# A nanobody against a SLOG family protein from Bosea

Our starting design is a nanobody that sits against a patch of helices and loops on a SLOG family protein from Bosea. The structures and the effects on binding all come from computation, so any of them may be mistaken.

Here is the target: MTTAIICGGRSYGIVPSDHAPAAYERLRADADREKARLAQILMAAVDRLGIDRMVMGDQKGADYLASSWCHEHDVPFQVYEADWRTHGDAAGPIRNLQMIKEERPMPEICIAFPGSRGTRNMVKQAQAHFLRVIPIDWTP

And here is the starting nanobody: EVQLVESGGGLVQTGDSLRLSCAASGSNISLYASAWFRQAPGKQRELVARVLDTGSAYYADFAKVRFTISRDTAKQTVYLQMSSLRPEDTAVYYCAVDIRLEQYWGQGTQVTVSS

Folding the sequences together gives this model.
């Protein structure tokens, strides 16, 4: 069994809610392109890398798209929730480390879609634990 | 400066055991993850085993039964005990440690398993 961590930005595949009306069609096209890209990458991960289980956080964007994709394609997955009430600003990083240290069998690969500080934290923790990191459409 | 020096490689026969050592200097490896990788001729470097700062060890499928990663924190040394060696285990074996988000690698030690 080969498990991958899926991560990425909270805005990945999302039309920003505060957009100007005139920008909607372009922003929608950008979001649709990102959704299609994520689906393509996850399918390739299953077909070409032999990944048969995925884990992700509980945020909008890449996390939600990944868990939804896994559900629709009957790929086993587990969502790891961050406990913001207990840990405040540390909740995200703590949850990211839980995916590495608590998931069994331990994940071997981290697939990272474009994102911000939280995604960079996930990638750095994966690197520090000798997971293979596959960044998608960006350079860490 | 952090330095890693592997030793213990050599030529052995199918079915033999071998213990690789990785002596670390310049940092306390018990605070970080350590790993063994290997690279056979013409192949990509692949994970053999890793041990987390918690002491939990994780193994690639080919290594799960036959290999054991361990550490001696007093000696600052990471070990790979290899048993029931096969010709396909022939490779250069590398020790690695990630220290404060910087990865350090040894020069490698050759393991050759003859039929």
């Amino acid at each position: 069994m080969t498990t991958a961590i899926i991560c990425g930005g909270r805005s990945y595949g999302i039309v920003p809610s505060d957009h100007a009306p005139a920008a909607y069609e372009r922003l929608r096209a950008d979001a649709d392109r990102e959704k299609a890209r994520l689906a393509q990458i996850l399918m390739a991960a299953v077909d070409r890398l032999g990944i048969d289980r995925m884990v992700m956080g509980d945020q909008k964007g890449a996390d939600y798209l990944a868990s939804s994709w896994c559900h629709e394609h009957d790929v086993p997955f587990q969502v790891y929730e961050a406990d913001w009430r207990t840990h405040g600003d540390a909740a995200g990083p703590i949850r990211n480390l839980q995916m590495i240290k608590e998931e069994r069998p331990m994940p071997e690969i981290c697939i990272a879609f474009p994102g911000s500080r939280g995604t960079r934290n996930m990638v750095k923790q994966a690197q520090a634990h000798f997971l293979r990191v596959i960044p998608i459409d960006w350079t860490p | 400066e952090v330095q890693l020096v592997e030793s213990g490689g050599g030529l052995v026969q199918t079915g033999d055991s071998l213990r690789l050592s990785c002596a670390a200097s310049g940092s306390n490896i018990s605070l970080y993850a350590s790993a063994w990788f290997r690279q056979a001729p013409g192949k990509q470097r692949e994970l053999v085993a890793r041990v987390l700062d918690t002491g939990s060890a994780y193994y690639a499928d080919f290594a799960k039964v036959r290999f054991t990663i361990s550490r001696d924190t007093a000696k600052q040394t990471v070990y790979l005990q290899m048993s029931s060696l096969r010709p396909e285990d022939t490779a250069v074996y590398y020790c690695a440690v990630d220290i404060r988000l910087e990865q350090y690698w040894g020069q490698g030690t050759q393991v050759t398993v003859s039929s």

Numbering runs sequentially along each chain, with no antibody scheme.

The target's F130 lies at the centre, surrounded by the nanobody's A33, A35, F37, A96, D98 and Q103. From CDR2, R50 hydrogen bonds to the target's backbone, L52 and Y58 rest on its M106, and D53 forms a salt bridge with its K101. From CDR3, L101 leans on the target's K124.

Every mutation is in the nanobody, and each design is built on the best so far, the current lead.

## CDR2 and the CDR3 contact

We begin with A to T at position 57, and the predicted outcome is a loss of engagement. The alanine has no steady contact with the target, yet with threonine the complex has no reliable pose. The contacts don't explain this.

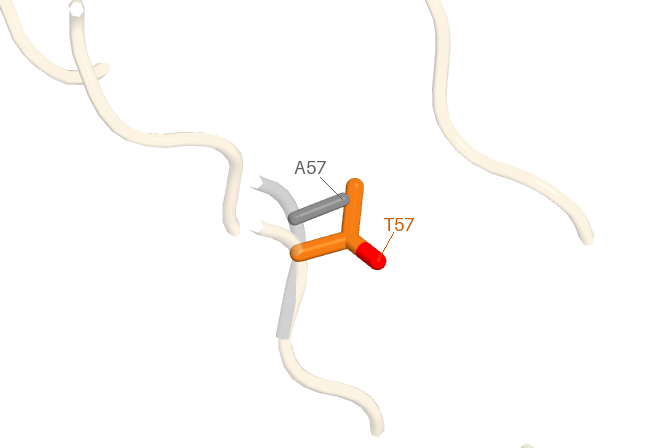
A to T at position 57, with the old side chain gray and the new one orange; target residues, blue in these close-ups, are too distant to appear. In every panel, a dashed line is a polar contact in that particular model; the discussion ignores those that don't recur across predictions.

Next come T to D at position 54 and L to F at position 101. The verdict on the model is probably a better binder. T54 only grazes the target's K101, and D54 has no steady contact. In CDR3, leucine touches the target's K124, while phenylalanine also reaches A128. The broader ring may cover that helix better, though this pair cannot separate the credit. Both mutations enter the current lead.

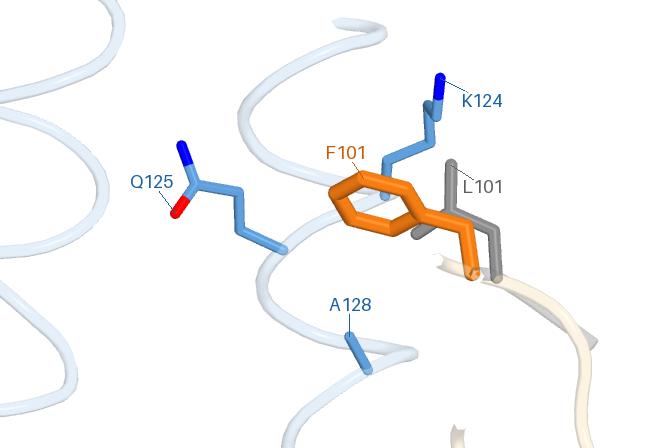
L to F at position 101, beside the target's K124, Q125 and A128.

Now take D to S at position 53 with Y to R at position 58. Due to this pair, the predicted interaction is badly undermined, and no dependable pose emerges. Serine cannot keep the salt bridge to the target's K101. Arginine replaces a ring that lies against the target's M106 and E108 and hydrogen bonds to the latter. Either change could be responsible.

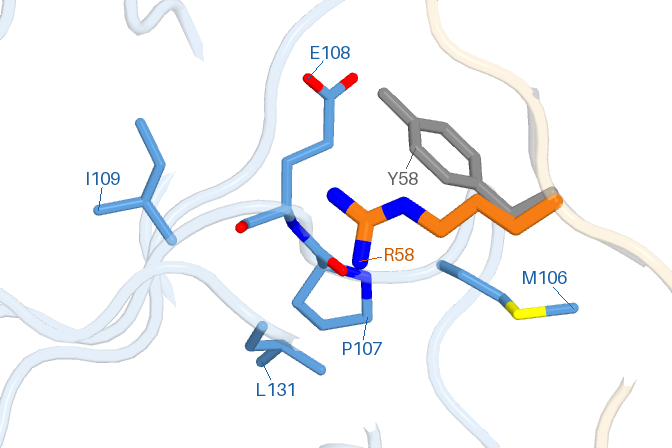
Y to R at position 58, overlaid on the earlier pose near the target's M106, P107 and E108.

Then we have R to H at position 50, and my guess from the model is that it greatly weakens binding. Arginine hydrogen bonds to the backbone of the target's P107 and F130 and touches L131. With histidine the placement becomes uncertain. Shorter and mostly uncharged, it may be unable to reach that backbone.

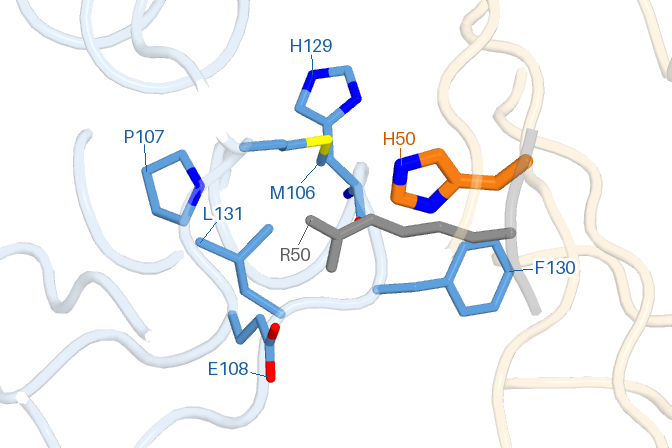
R to H at position 50, with the target's P107, F130 and L131.

Against the target, Y to F at position 58 with F to I at position 101 makes for a much worse predicted binder. The first removes the hydroxyl that can bond to the target's E108, and the second removes the ring lying on its K124 and A128. The pose is unreliable, and we cannot say which matters more.

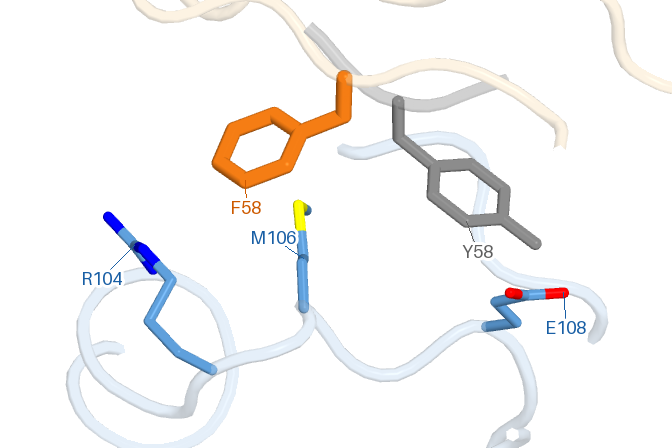
Y to F at position 58, near the target's R104, M106 and E108.

## Around the target's F130 and M106

For A to T at position 33, in CDR1, the computed outcome is an improvement. Both residues touch the target's H129 and F130, so I infer that the slightly larger threonine fills the space more snugly. CDR2 shifts too: R50 trades its bond to the target's P107 for contact with M106, and Y58 leaves E108 to bond with R104. T33 joins the current lead.

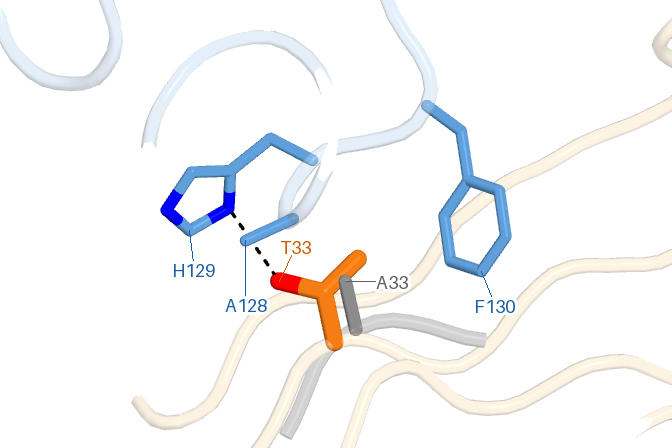
A to T at position 33, beside the target's A128, H129 and F130.

Y to W at position 58 also reads, in the model, as a probable gain. Tyrosine touches the target's M106 and bonds to R104, whereas tryptophan spans M106 and E108, plausibly thanks to its wider face. The nanobody's S56 takes over the bond to R104, while R50 leaves the target's M106 and regains P107 and L131. We carry W58 forward.

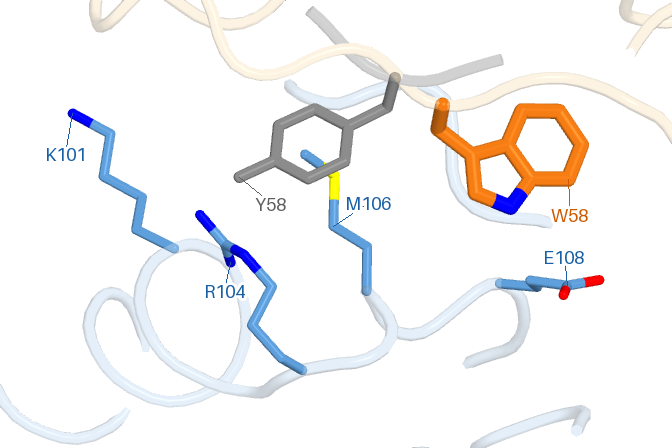
Y to W at position 58, with the target's R104, M106 and E108.

## CDR3 along the target's helix

Due to F to R at position 101, the modelled interaction is severely undermined. Phenylalanine covers the target's K124 and A128. Arginine touches only K124 and puts a positive charge close to that lysine, so repulsion and lost packing are likely causes.

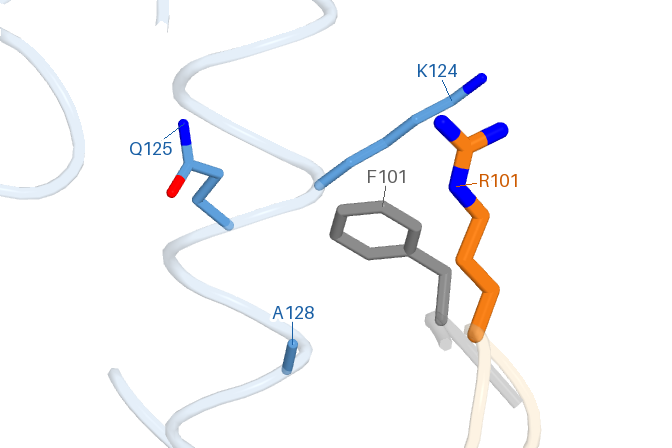
F to R at position 101, beside the target's K124, Q125 and A128.

What about F to L at position 101, the starting residue? Going by the prediction, my guess is weaker binding. Leucine touches the same target residues, K124 and A128, perhaps less fully. Elsewhere, L52 gains contact with the target's H129 and W58 bonds to its M106 backbone, but R50 loses L131 and S56 loses R104. This single mutation supports the value of the ring.

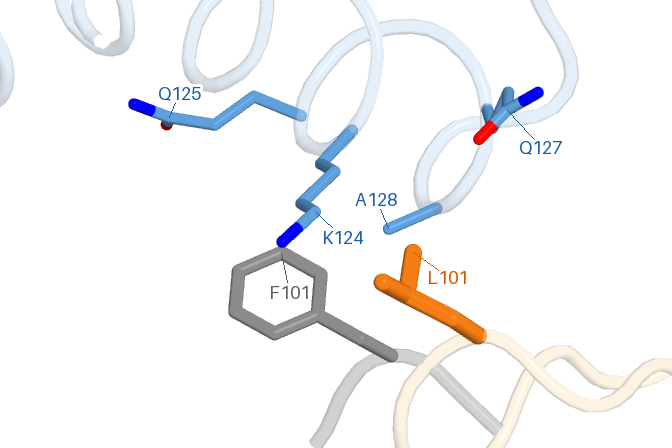
F to L at position 101, with the target's K124, Q125, Q127 and A128.

D to N at position 98 makes for a worse predicted binder against this target. Asparagine keeps the aspartate's contacts with the target's A128 and F130 and even adds a hydrogen bond to the Q127 backbone. But R50 and S56 again lose their contacts with the target's L131 and R104. An extra hydrogen bond does not guarantee a better interface.

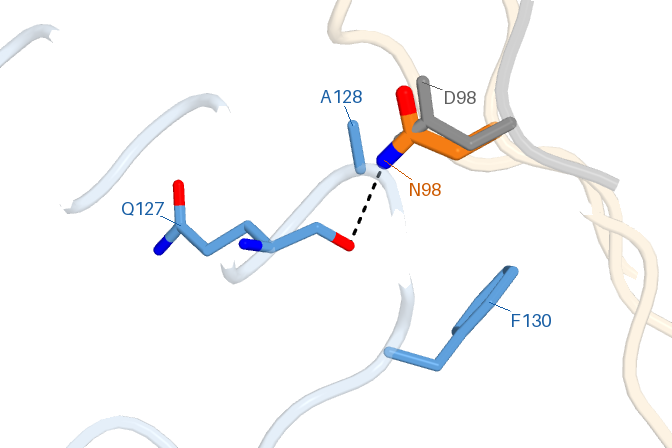
D to N at position 98, near the target's Q127, A128 and F130.

## Facing the target's K101 and R104

With D to L at position 53, the predicted outcome is a large loss. Leucine is similar in size to aspartate but uncharged, and the salt bridge to the target's K101 dwindles to a glancing touch. That suggests the charge pairing matters.

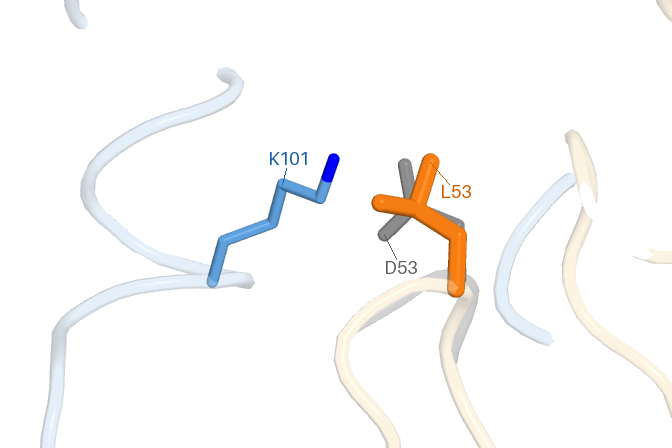
D to L at position 53, opposite the target's K101.

Now combine D to P at position 53 with S to R at position 56. The computed verdict is probably a far worse binder, with no trustworthy pose. Proline gives up the same salt bridge and may distort the loop, while arginine replaces the serine bonded to the target's R104.

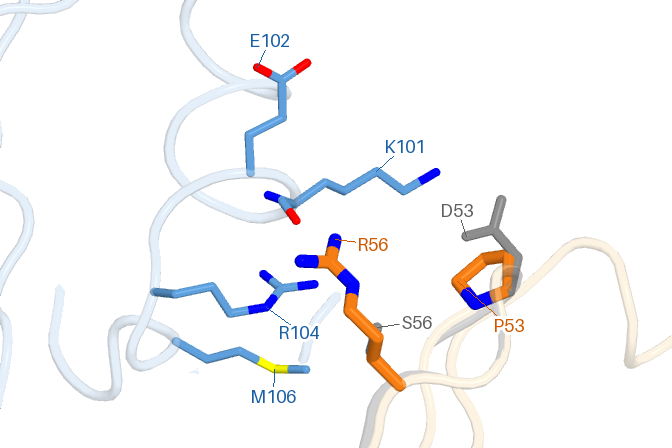
D to P at position 53 and S to R at position 56, overlaid on the earlier pose near the target's K101 and R104.

Due to S to R at position 56 alone, the predicted interaction is undermined, though less severely. Arginine bonds to the backbone of the target's K101 and touches K101 and R104, but it brings like charge near R104, and R50 loses the target's L131. Repulsion may outweigh the new contacts. The milder outcome suggests that proline adds to the damage in the pair.

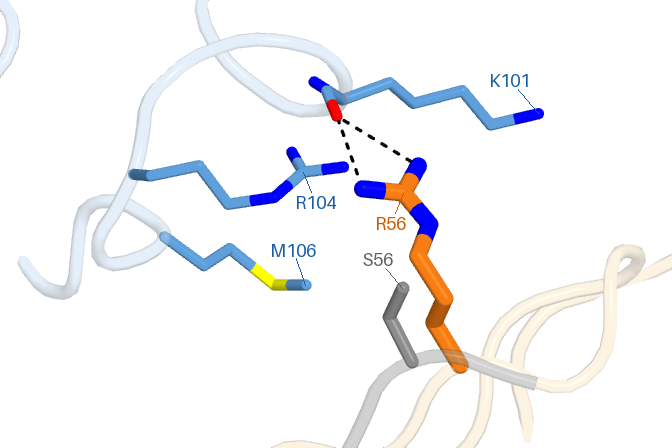
S to R at position 56, with the target's K101, R104 and M106.

## Beside the target's H129 and F130

Consider T to W at position 33. My guess, on the computed evidence, is that it weakens binding sharply. Threonine fits against the target's H129 and F130, but tryptophan yields no convincing pose. The space seems to allow a little more than alanine, and much less than a double ring.

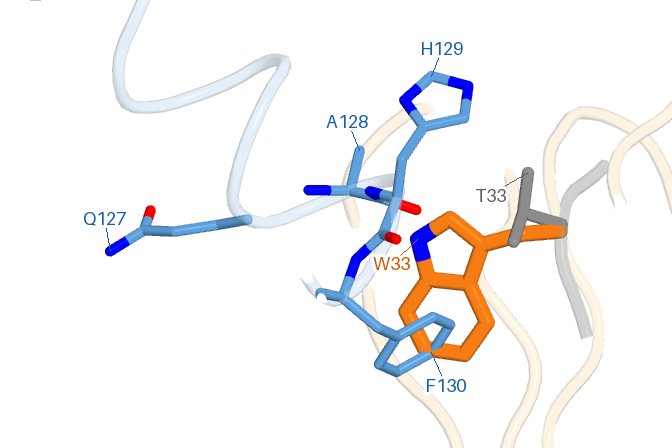
T to W at position 33, overlaid on the earlier pose beside the target's H129 and F130.

Against the target, R to K at position 50 with D to G at position 98 makes for a better predicted binder. Arginine bonds to the backbone of the target's P107 and H129 and touches L131, while lysine keeps only the H129 bond. Glycine scarcely brushes the target's A128 and F130, which aspartate lies against, and F101 loses A128 too. These thinner contacts don't explain the gain. Lysine preserves a long, positive side chain, and glycine may spare the cost of burying an acid, but neither is tested alone. Both enter the current lead.

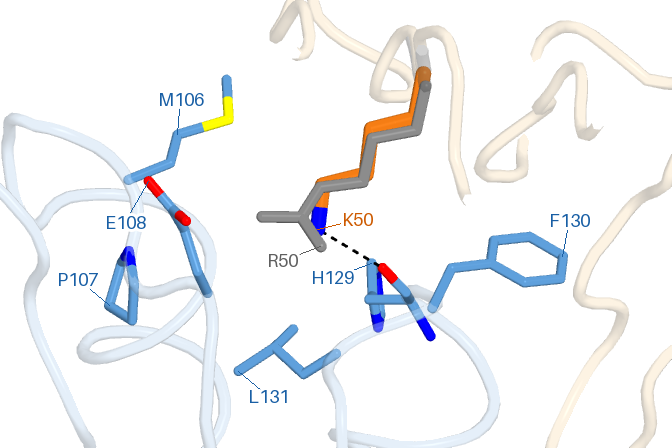
R to K at position 50, with the target's P107, H129, F130 and L131.

## What this target wants

That lead is the best design overall, predicted to bind far better than the start, with a confidently modelled interface. Its new residues are T33, K50, D54, W58, G98 and F101.

Here is its sequence: EVQLVESGGGLVQTGDSLRLSCAASGSNISLYTSAWFRQAPGKQRELVAKVLDDGSAWYADFAKVRFTISRDTAKQTVYLQMSSLRPEDTAVYYCAVGIRFEQYWGQGTQVTVSS

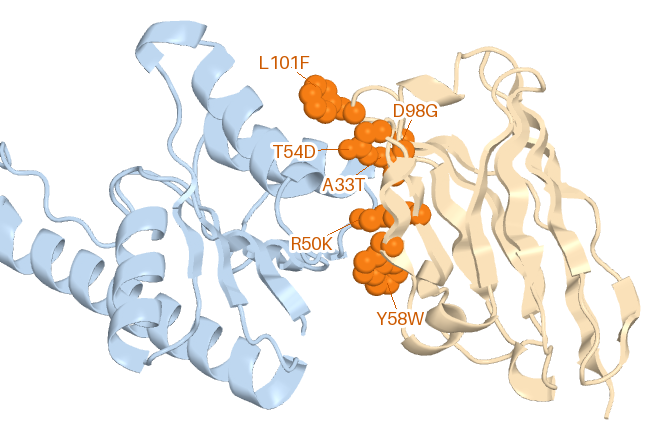
The final complex, with the target pale blue, the nanobody pale orange and the changed side chains as orange spheres.

The predictions favor a close fit around the target's F130, supplied by the nanobody's T33, A35, F37, A96 and Q103, with Q103 also bonding to the target's Q127 backbone. Position 50 suits a long, positive side chain that reaches the backbone near the target's H129. Glycine at 98 is favored, at least alongside K50.

Around that centre, they favor aspartate at 53 for the target's K101 and serine at 56 for its R104. Aromatic rings cover the flanks: tryptophan at 58, joining L52 on the target's M106 and bonding to E108, and phenylalanine at 101 against the target's K124 and Q125.

They disfavor losing the acid at 53, crowding position 33, and placing arginine at 56 or 101 beside the target's positive charges. Histidine at 50, threonine at 57 and asparagine at 98 are also predicted to cost binding.